A glutamate sits beside a greasy patch of valines and a methionine on one helix of the target, the acyl carrier protein of Mycobacteroides. A 71-residue minibinder is modelled against this surface. All structures and binding outcomes here come from computation rather than measurement.

Target sequence: MNSGNGTVHGVHEIIRGLAPLRRDEIATTDRIIDDLGYDSVRAVELCVVLEMEFELRPITETEAIGMRTVGDVVGLVLERIASSSNDECLS

Starting binder: SLREAAEEVREYSRGVENRGLAIALYTVYDMVEWGFPKEDIREQIREARRRAEAAGDERARRLIDKAEALL

The binder meets the target mainly through its second helix. Its R19 forms a salt bridge with target E53, its I23 rests against target V49 and M52, and its Y26 covers target V48 and M52 while hydrogen bonding to that glutamate, E51. Binder D30 lies against target V44 and V48, also near E51. Binder W34 contacts target V44, C47, E61 and A64, and F36, in the following loop, meets target S40 and V44.

The first step, R19F with A22E, is predicted to weaken binding to the target. Phenylalanine cannot form the salt bridge to target E53, and glutamate puts a charge where alanine only grazed target M52. The variant has no reliably modelled placement, so either change could be responsible.

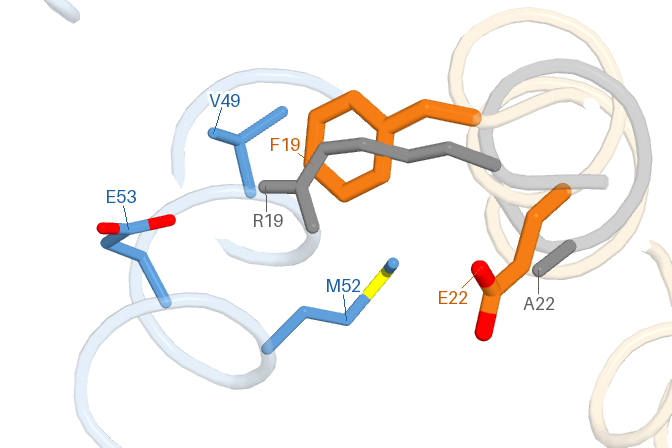
R19F and A22E near target V49, M52 and E53, with old side chains in gray, new ones in orange and target residues in blue. Each close-up shows one of several predicted models, with close polar atoms joined by dashes; only those that persist from model to model count as bonds in the text.

The T27W and W34F variant should bind the target far less tightly than the best design so far, still the starting one. A bulky ring replaces a threonine that skims target V44, E45 and V48, while the well-contacted tryptophan shrinks. Crowding and lost packing are both plausible, but there is no dependable complex to inspect.

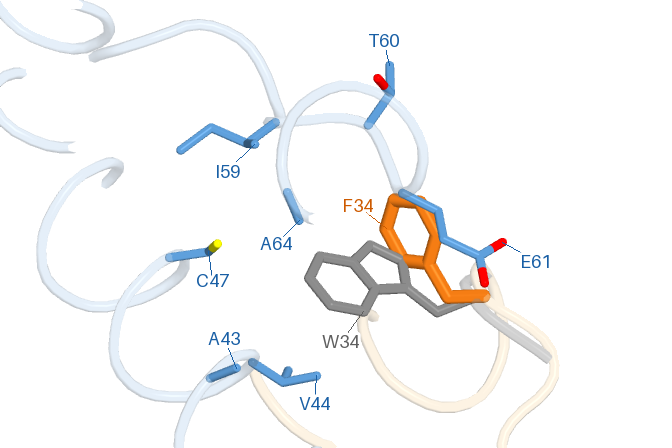
W34F laid onto the earlier design's pose, with target V44, C47, E61 and A64.

Judged against the best design so far, A22V with F36Y confers greatly diminished predicted binding. Valine adds a branched side chain near target M52 and suits a helix less well than alanine. Tyrosine adds a hydroxyl to the ring beside target S40 and V44. The variant's placement is uncertain, leaving the cause open.

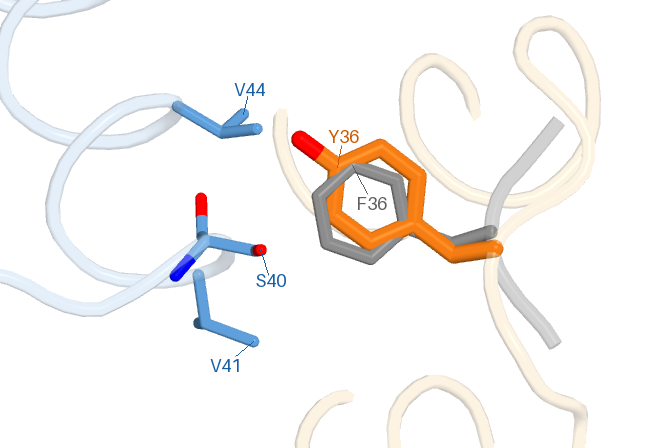
F36Y laid onto the earlier design's pose, with target S40, V41 and V44.

D30K is predicted to strengthen binding. The aspartate held a negative charge close to target E51, whereas lysine forms a salt bridge with it and hydrogen bonds to the backbone of target I59. Contact with target V44 and V48 remains, and binder I23 now also reaches target E45. Lysine probably fits because its carbon chain can lie over the valines while its tip turns repulsion into attraction. D30K is carried forward.

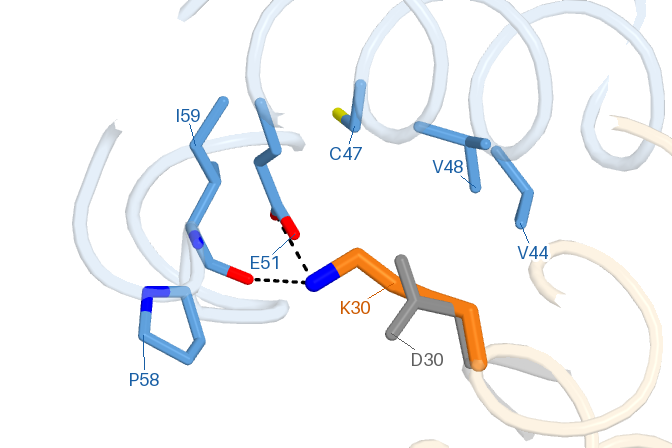
D30K among target V44, V48, E51 and I59.

The I23M and K30P variant should bind less tightly than the best design so far. Methionine keeps target V49 and M52 but lets go of E45. Proline touches only target V44, giving up the salt bridge and backbone hydrogen bond, and it may distort the second helix. New contacts from binder T27 to target V48 and binder F36 to target V41 apparently do not compensate.

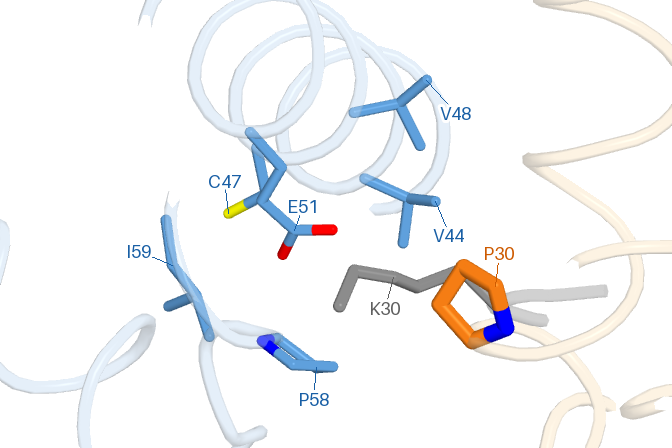
K30P beside target V44, V48, E51 and I59.

Compared with the best design so far, Y26G with T27M confers improved binding in the model. Glycine gives up the tyrosine's packing and its hydrogen bond to target E51, and only brushes V48. Methionine spreads across target V44, E45 and V48, where threonine met only V44. Elsewhere, binder R10 reaches target P58, binder A22 settles against target M52, and binder W34 hydrogen bonds to the target's I59 backbone. Removing the ring may let the binder sit closer, though neither change is tested alone. Both are kept.

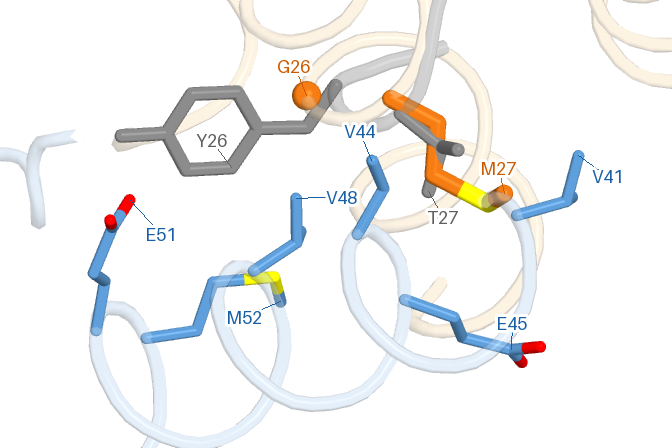
Y26G and T27M facing target V44, E45, V48, E51 and M52.

M27F is expected to weaken binding. The ring retains target V44 and E45 but trades V48 for V41, and binder M31, a helical turn away, loses its contact with target V44. A flexible chain seems to share this space with its neighbours better than a rigid ring does, even though both are hydrophobic.

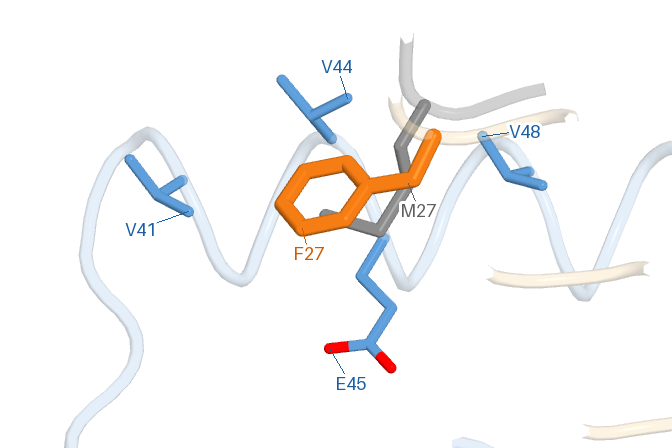
M27F against target V41, V44, E45 and V48.

The R19F and K30P variant should bind far less tightly than the best design so far. Binder R19 only grazes target M52 at this stage, while K30 lies along target V44, C47 and V48 and bonds to E51 and the I59 backbone. No trustworthy complex emerges. Proline cannot supply those polar links, which makes it a suspect, but phenylalanine may contribute too.

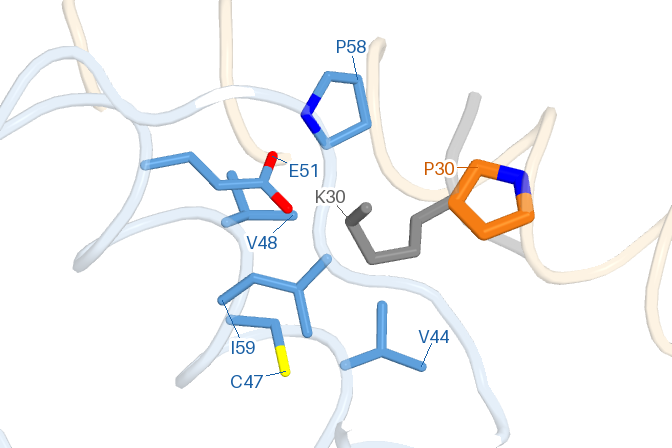
K30P laid onto the earlier design's pose, with target C47, V48, E51 and I59.

Set against the best design so far, I23S with F36L confers diminished predicted binding. The small, polar serine keeps target M52 but loses V49. Leucine holds the loop's contacts with target S40 and V44 and adds V41. Lost hydrophobic cover at binder position 23 is the likelier cause, although the pairing prevents a firm assignment.

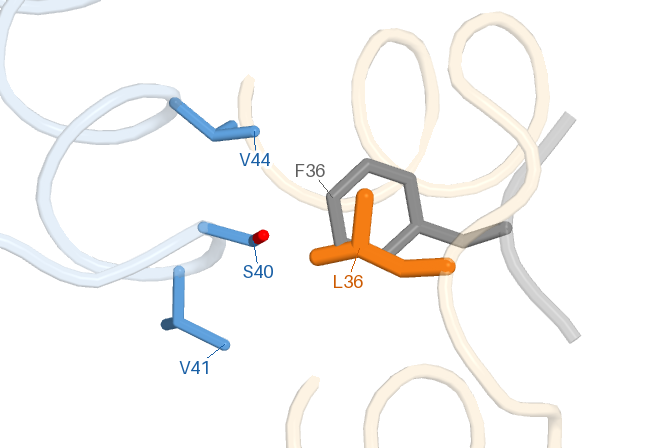
F36L beside target S40, V41 and V44.

A22E with M31Q weakens binding in the model. Glutamate still touches target M52, as binder R19 now does, but glutamine has only a glancing contact with target V44, where methionine sat firmly. Binder K30 also loses target C47. Both changes bring polar groups to nonpolar surface, where shedding water probably costs more than it returns.

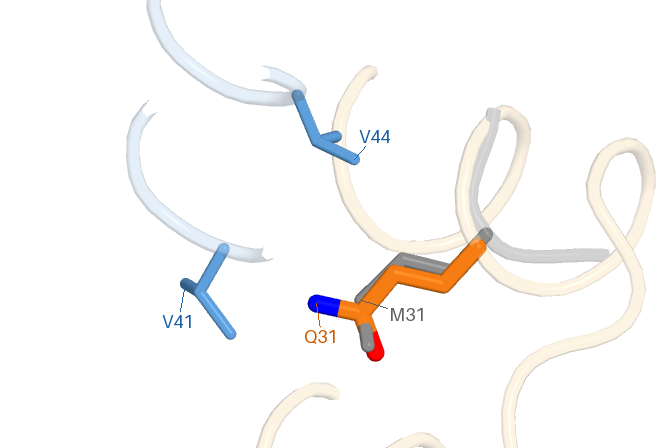
M31Q near target V41 and V44.

The R14Q variant should bind about as well as the best design so far. This position on the binder's first helix makes no lasting target contact with either side chain, which likely explains why removing the charge matters little. The arginine stays.

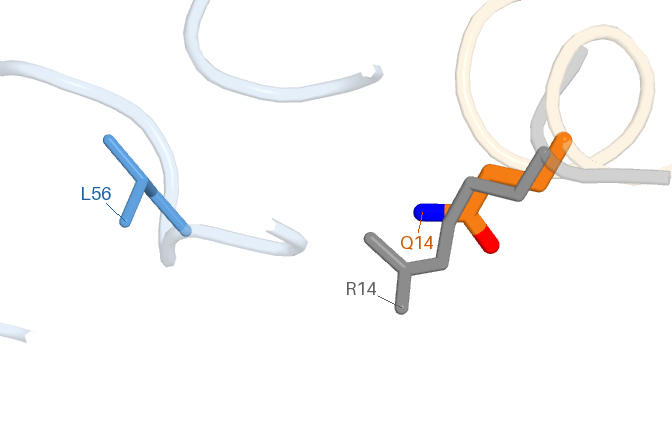
R14Q with target L56.

Judged against the best design so far, V9I with Y29S confers improved computed binding. Binder position 9, on the first helix, has no stable target contact before or after. On the second helix, serine drops the tyrosine's faint touch on target P58, and binder M27 loses target V48. The contacts do not explain the gain. Both changes are carried forward.

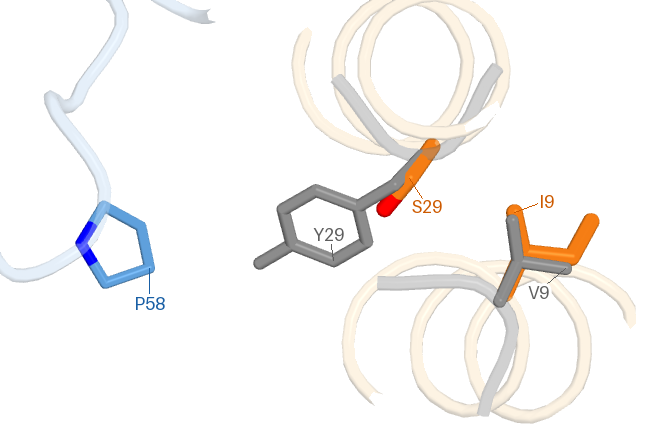
V9I and Y29S with target P58.

G20R with K38E is predicted to leave binding essentially unchanged. These positions, on the binder's second and third helices, do not engage the target in either form, so their new charges presumably find no partner there. Neither change is kept.

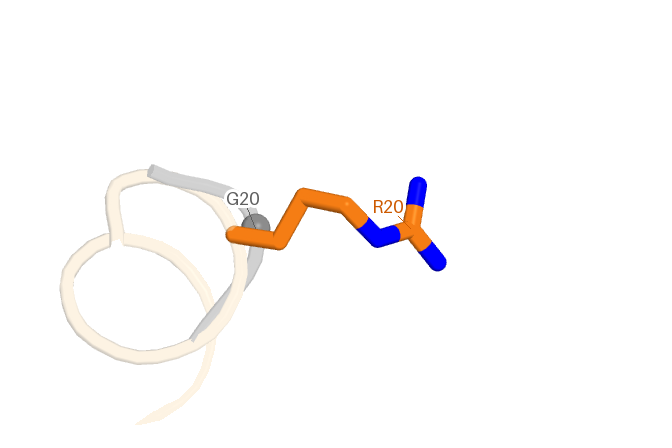
G20R, with no target residue near enough to draw.

The R14K and A22S variant should bind roughly as tightly as the best design so far. Lysine, like the arginine before it, has no persistent target contact, while serine loosens the alanine's contact with target M52. Binder position 22 appears to tolerate another small residue, but the pair is not adopted.

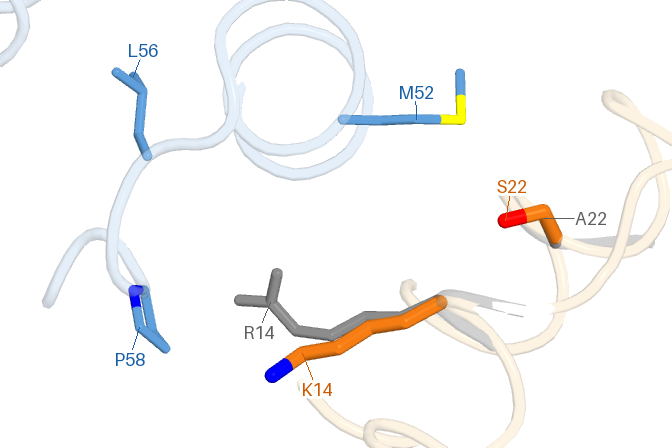
R14K and A22S with target M52, L56 and P58.

Relative to the best design so far, Y12H with S13A confers no appreciable change in predicted binding. Both sit on the binder's first helix, and neither the old nor the new side chains hold on to the target. The design stays as it is.

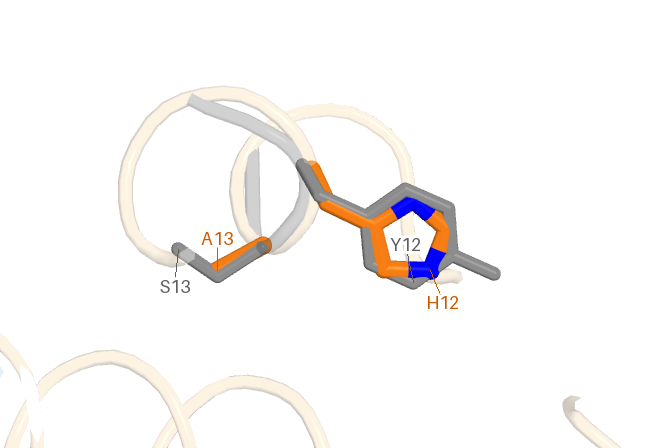
Y12H and S13A, with no target residue close enough to show.

K30W is predicted to weaken binding sharply. Tryptophan keeps target V44, C47 and V48, extends onto P58 and I59, and both touches and hydrogen bonds to E51. However, the salt bridge and the hydrogen bond to the target's I59 backbone are gone. Broader contact apparently cannot replace a well-placed charge here, and the bulky ring may also keep water away from the glutamate.

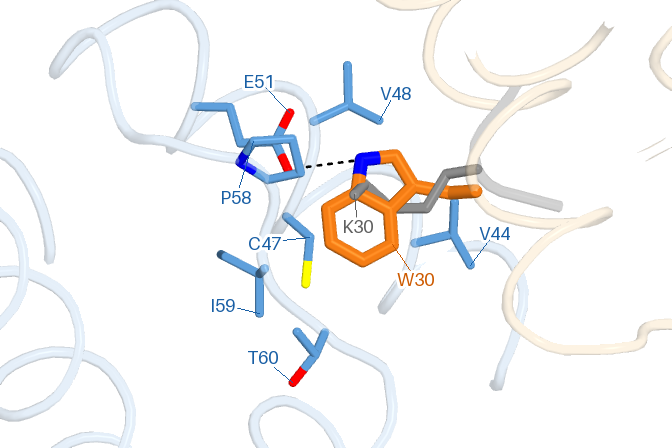
K30W among target V44, C47, V48, E51, P58 and I59.

The M27V and W34A variant should bind less tightly than the best design so far. Valine preserves contact with target V44 and E45 and adds V48. Alanine, however, scarcely reaches target E61, where tryptophan spanned V44, C47, T60, E61 and A64. Binder M31 and binder Q44 each pick up target V41, but the surface left uncovered by the missing ring probably matters more.

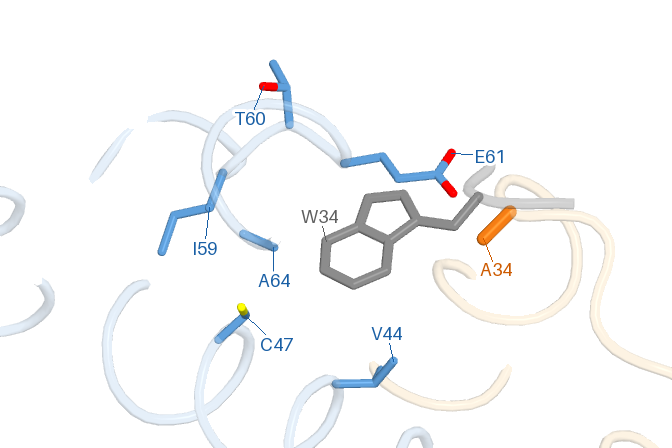
W34A facing target V44, C47, T60, E61 and A64.

Compared with the best design so far, K30R with F36E confers diminished binding in the model. Arginine keeps target V44 and the E51 salt bridge and gains P58, but loses C47, V48 and the I59 backbone bond. In the loop, glutamate abandons target S40, V41 and V44 and brings its negative charge near target E61. Either the altered fit or the repulsion could account for the loss.

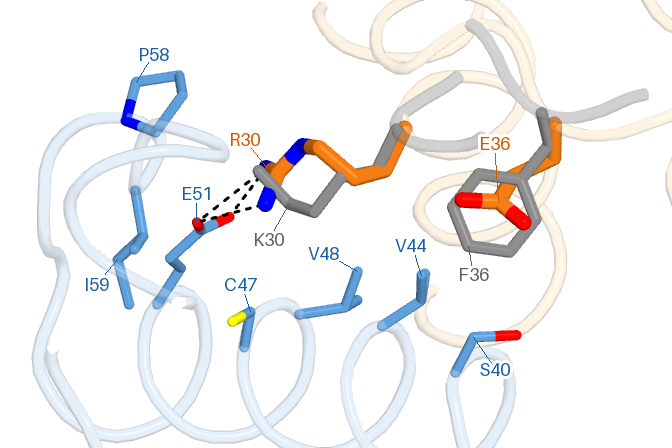
K30R and F36E with target S40, V44, E51, P58 and I59.

F36L with L70F is expected to leave binding about the same. Leucine holds target S40 and V41 but loses V44, while binder M27 regains target V48. Position 70, on the binder's fourth helix, stays out of the interface. The loop seems able to accept a smaller hydrophobic residue, though neither change is retained.

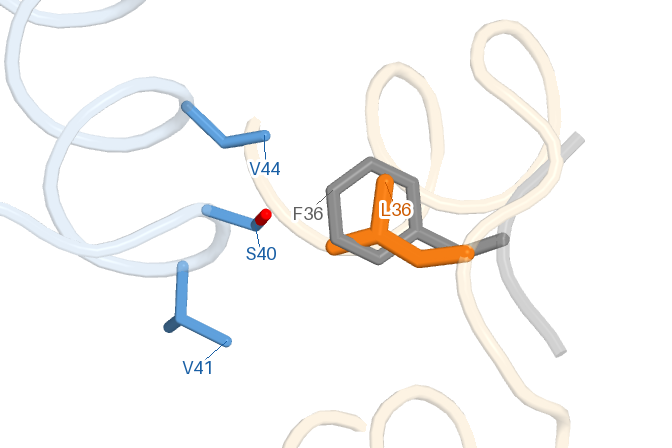
F36L next to target S40, V41 and V44.

The best design overall carries V9I, Y26G, T27M, Y29S and D30K. It is predicted to bind far better than the starting binder, and its interface is modelled with confidence.

Final binder: SLREAAEEIREYSRGVENRGLAIALGMVSKMVEWGFPKEDIREQIREARRRAEAAGDERARRLIDKAEALL

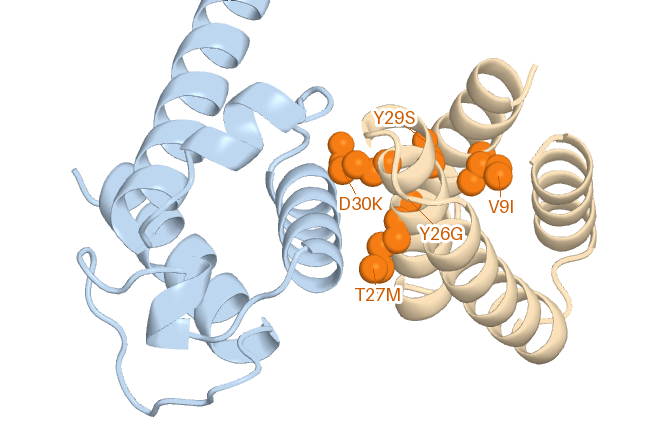
The whole final complex, with the target in pale blue, the binder in pale orange and side chains that differ from the start as orange spheres.

For this target, the predictions favor a helix that lays hydrophobic side chains along target V44, V48, V49 and M52 and answers E51 with a positive charge. The clearest preference is for lysine at binder position 30, which combines packing, a salt bridge and a hydrogen bond to the target's I59 backbone. Flexible methionine is preferred to phenylalanine at binder position 27. Paired changes suggest, less directly, keeping hydrophobic I23 and M31, the broad ring of W34, a small residue at 22, and phenylalanine or leucine at 36, with binder R19 and R10 reaching target E53 and P58. Small residues in place of the binder's tyrosines at 26 and 29 accompany predicted gains, although their own share is unknown.

The predictions disfavor aspartate or tryptophan at binder position 30, as well as variants that put proline there, shrink W34, or set polar side chains at 23, 31 or 36 in place of hydrophobic ones.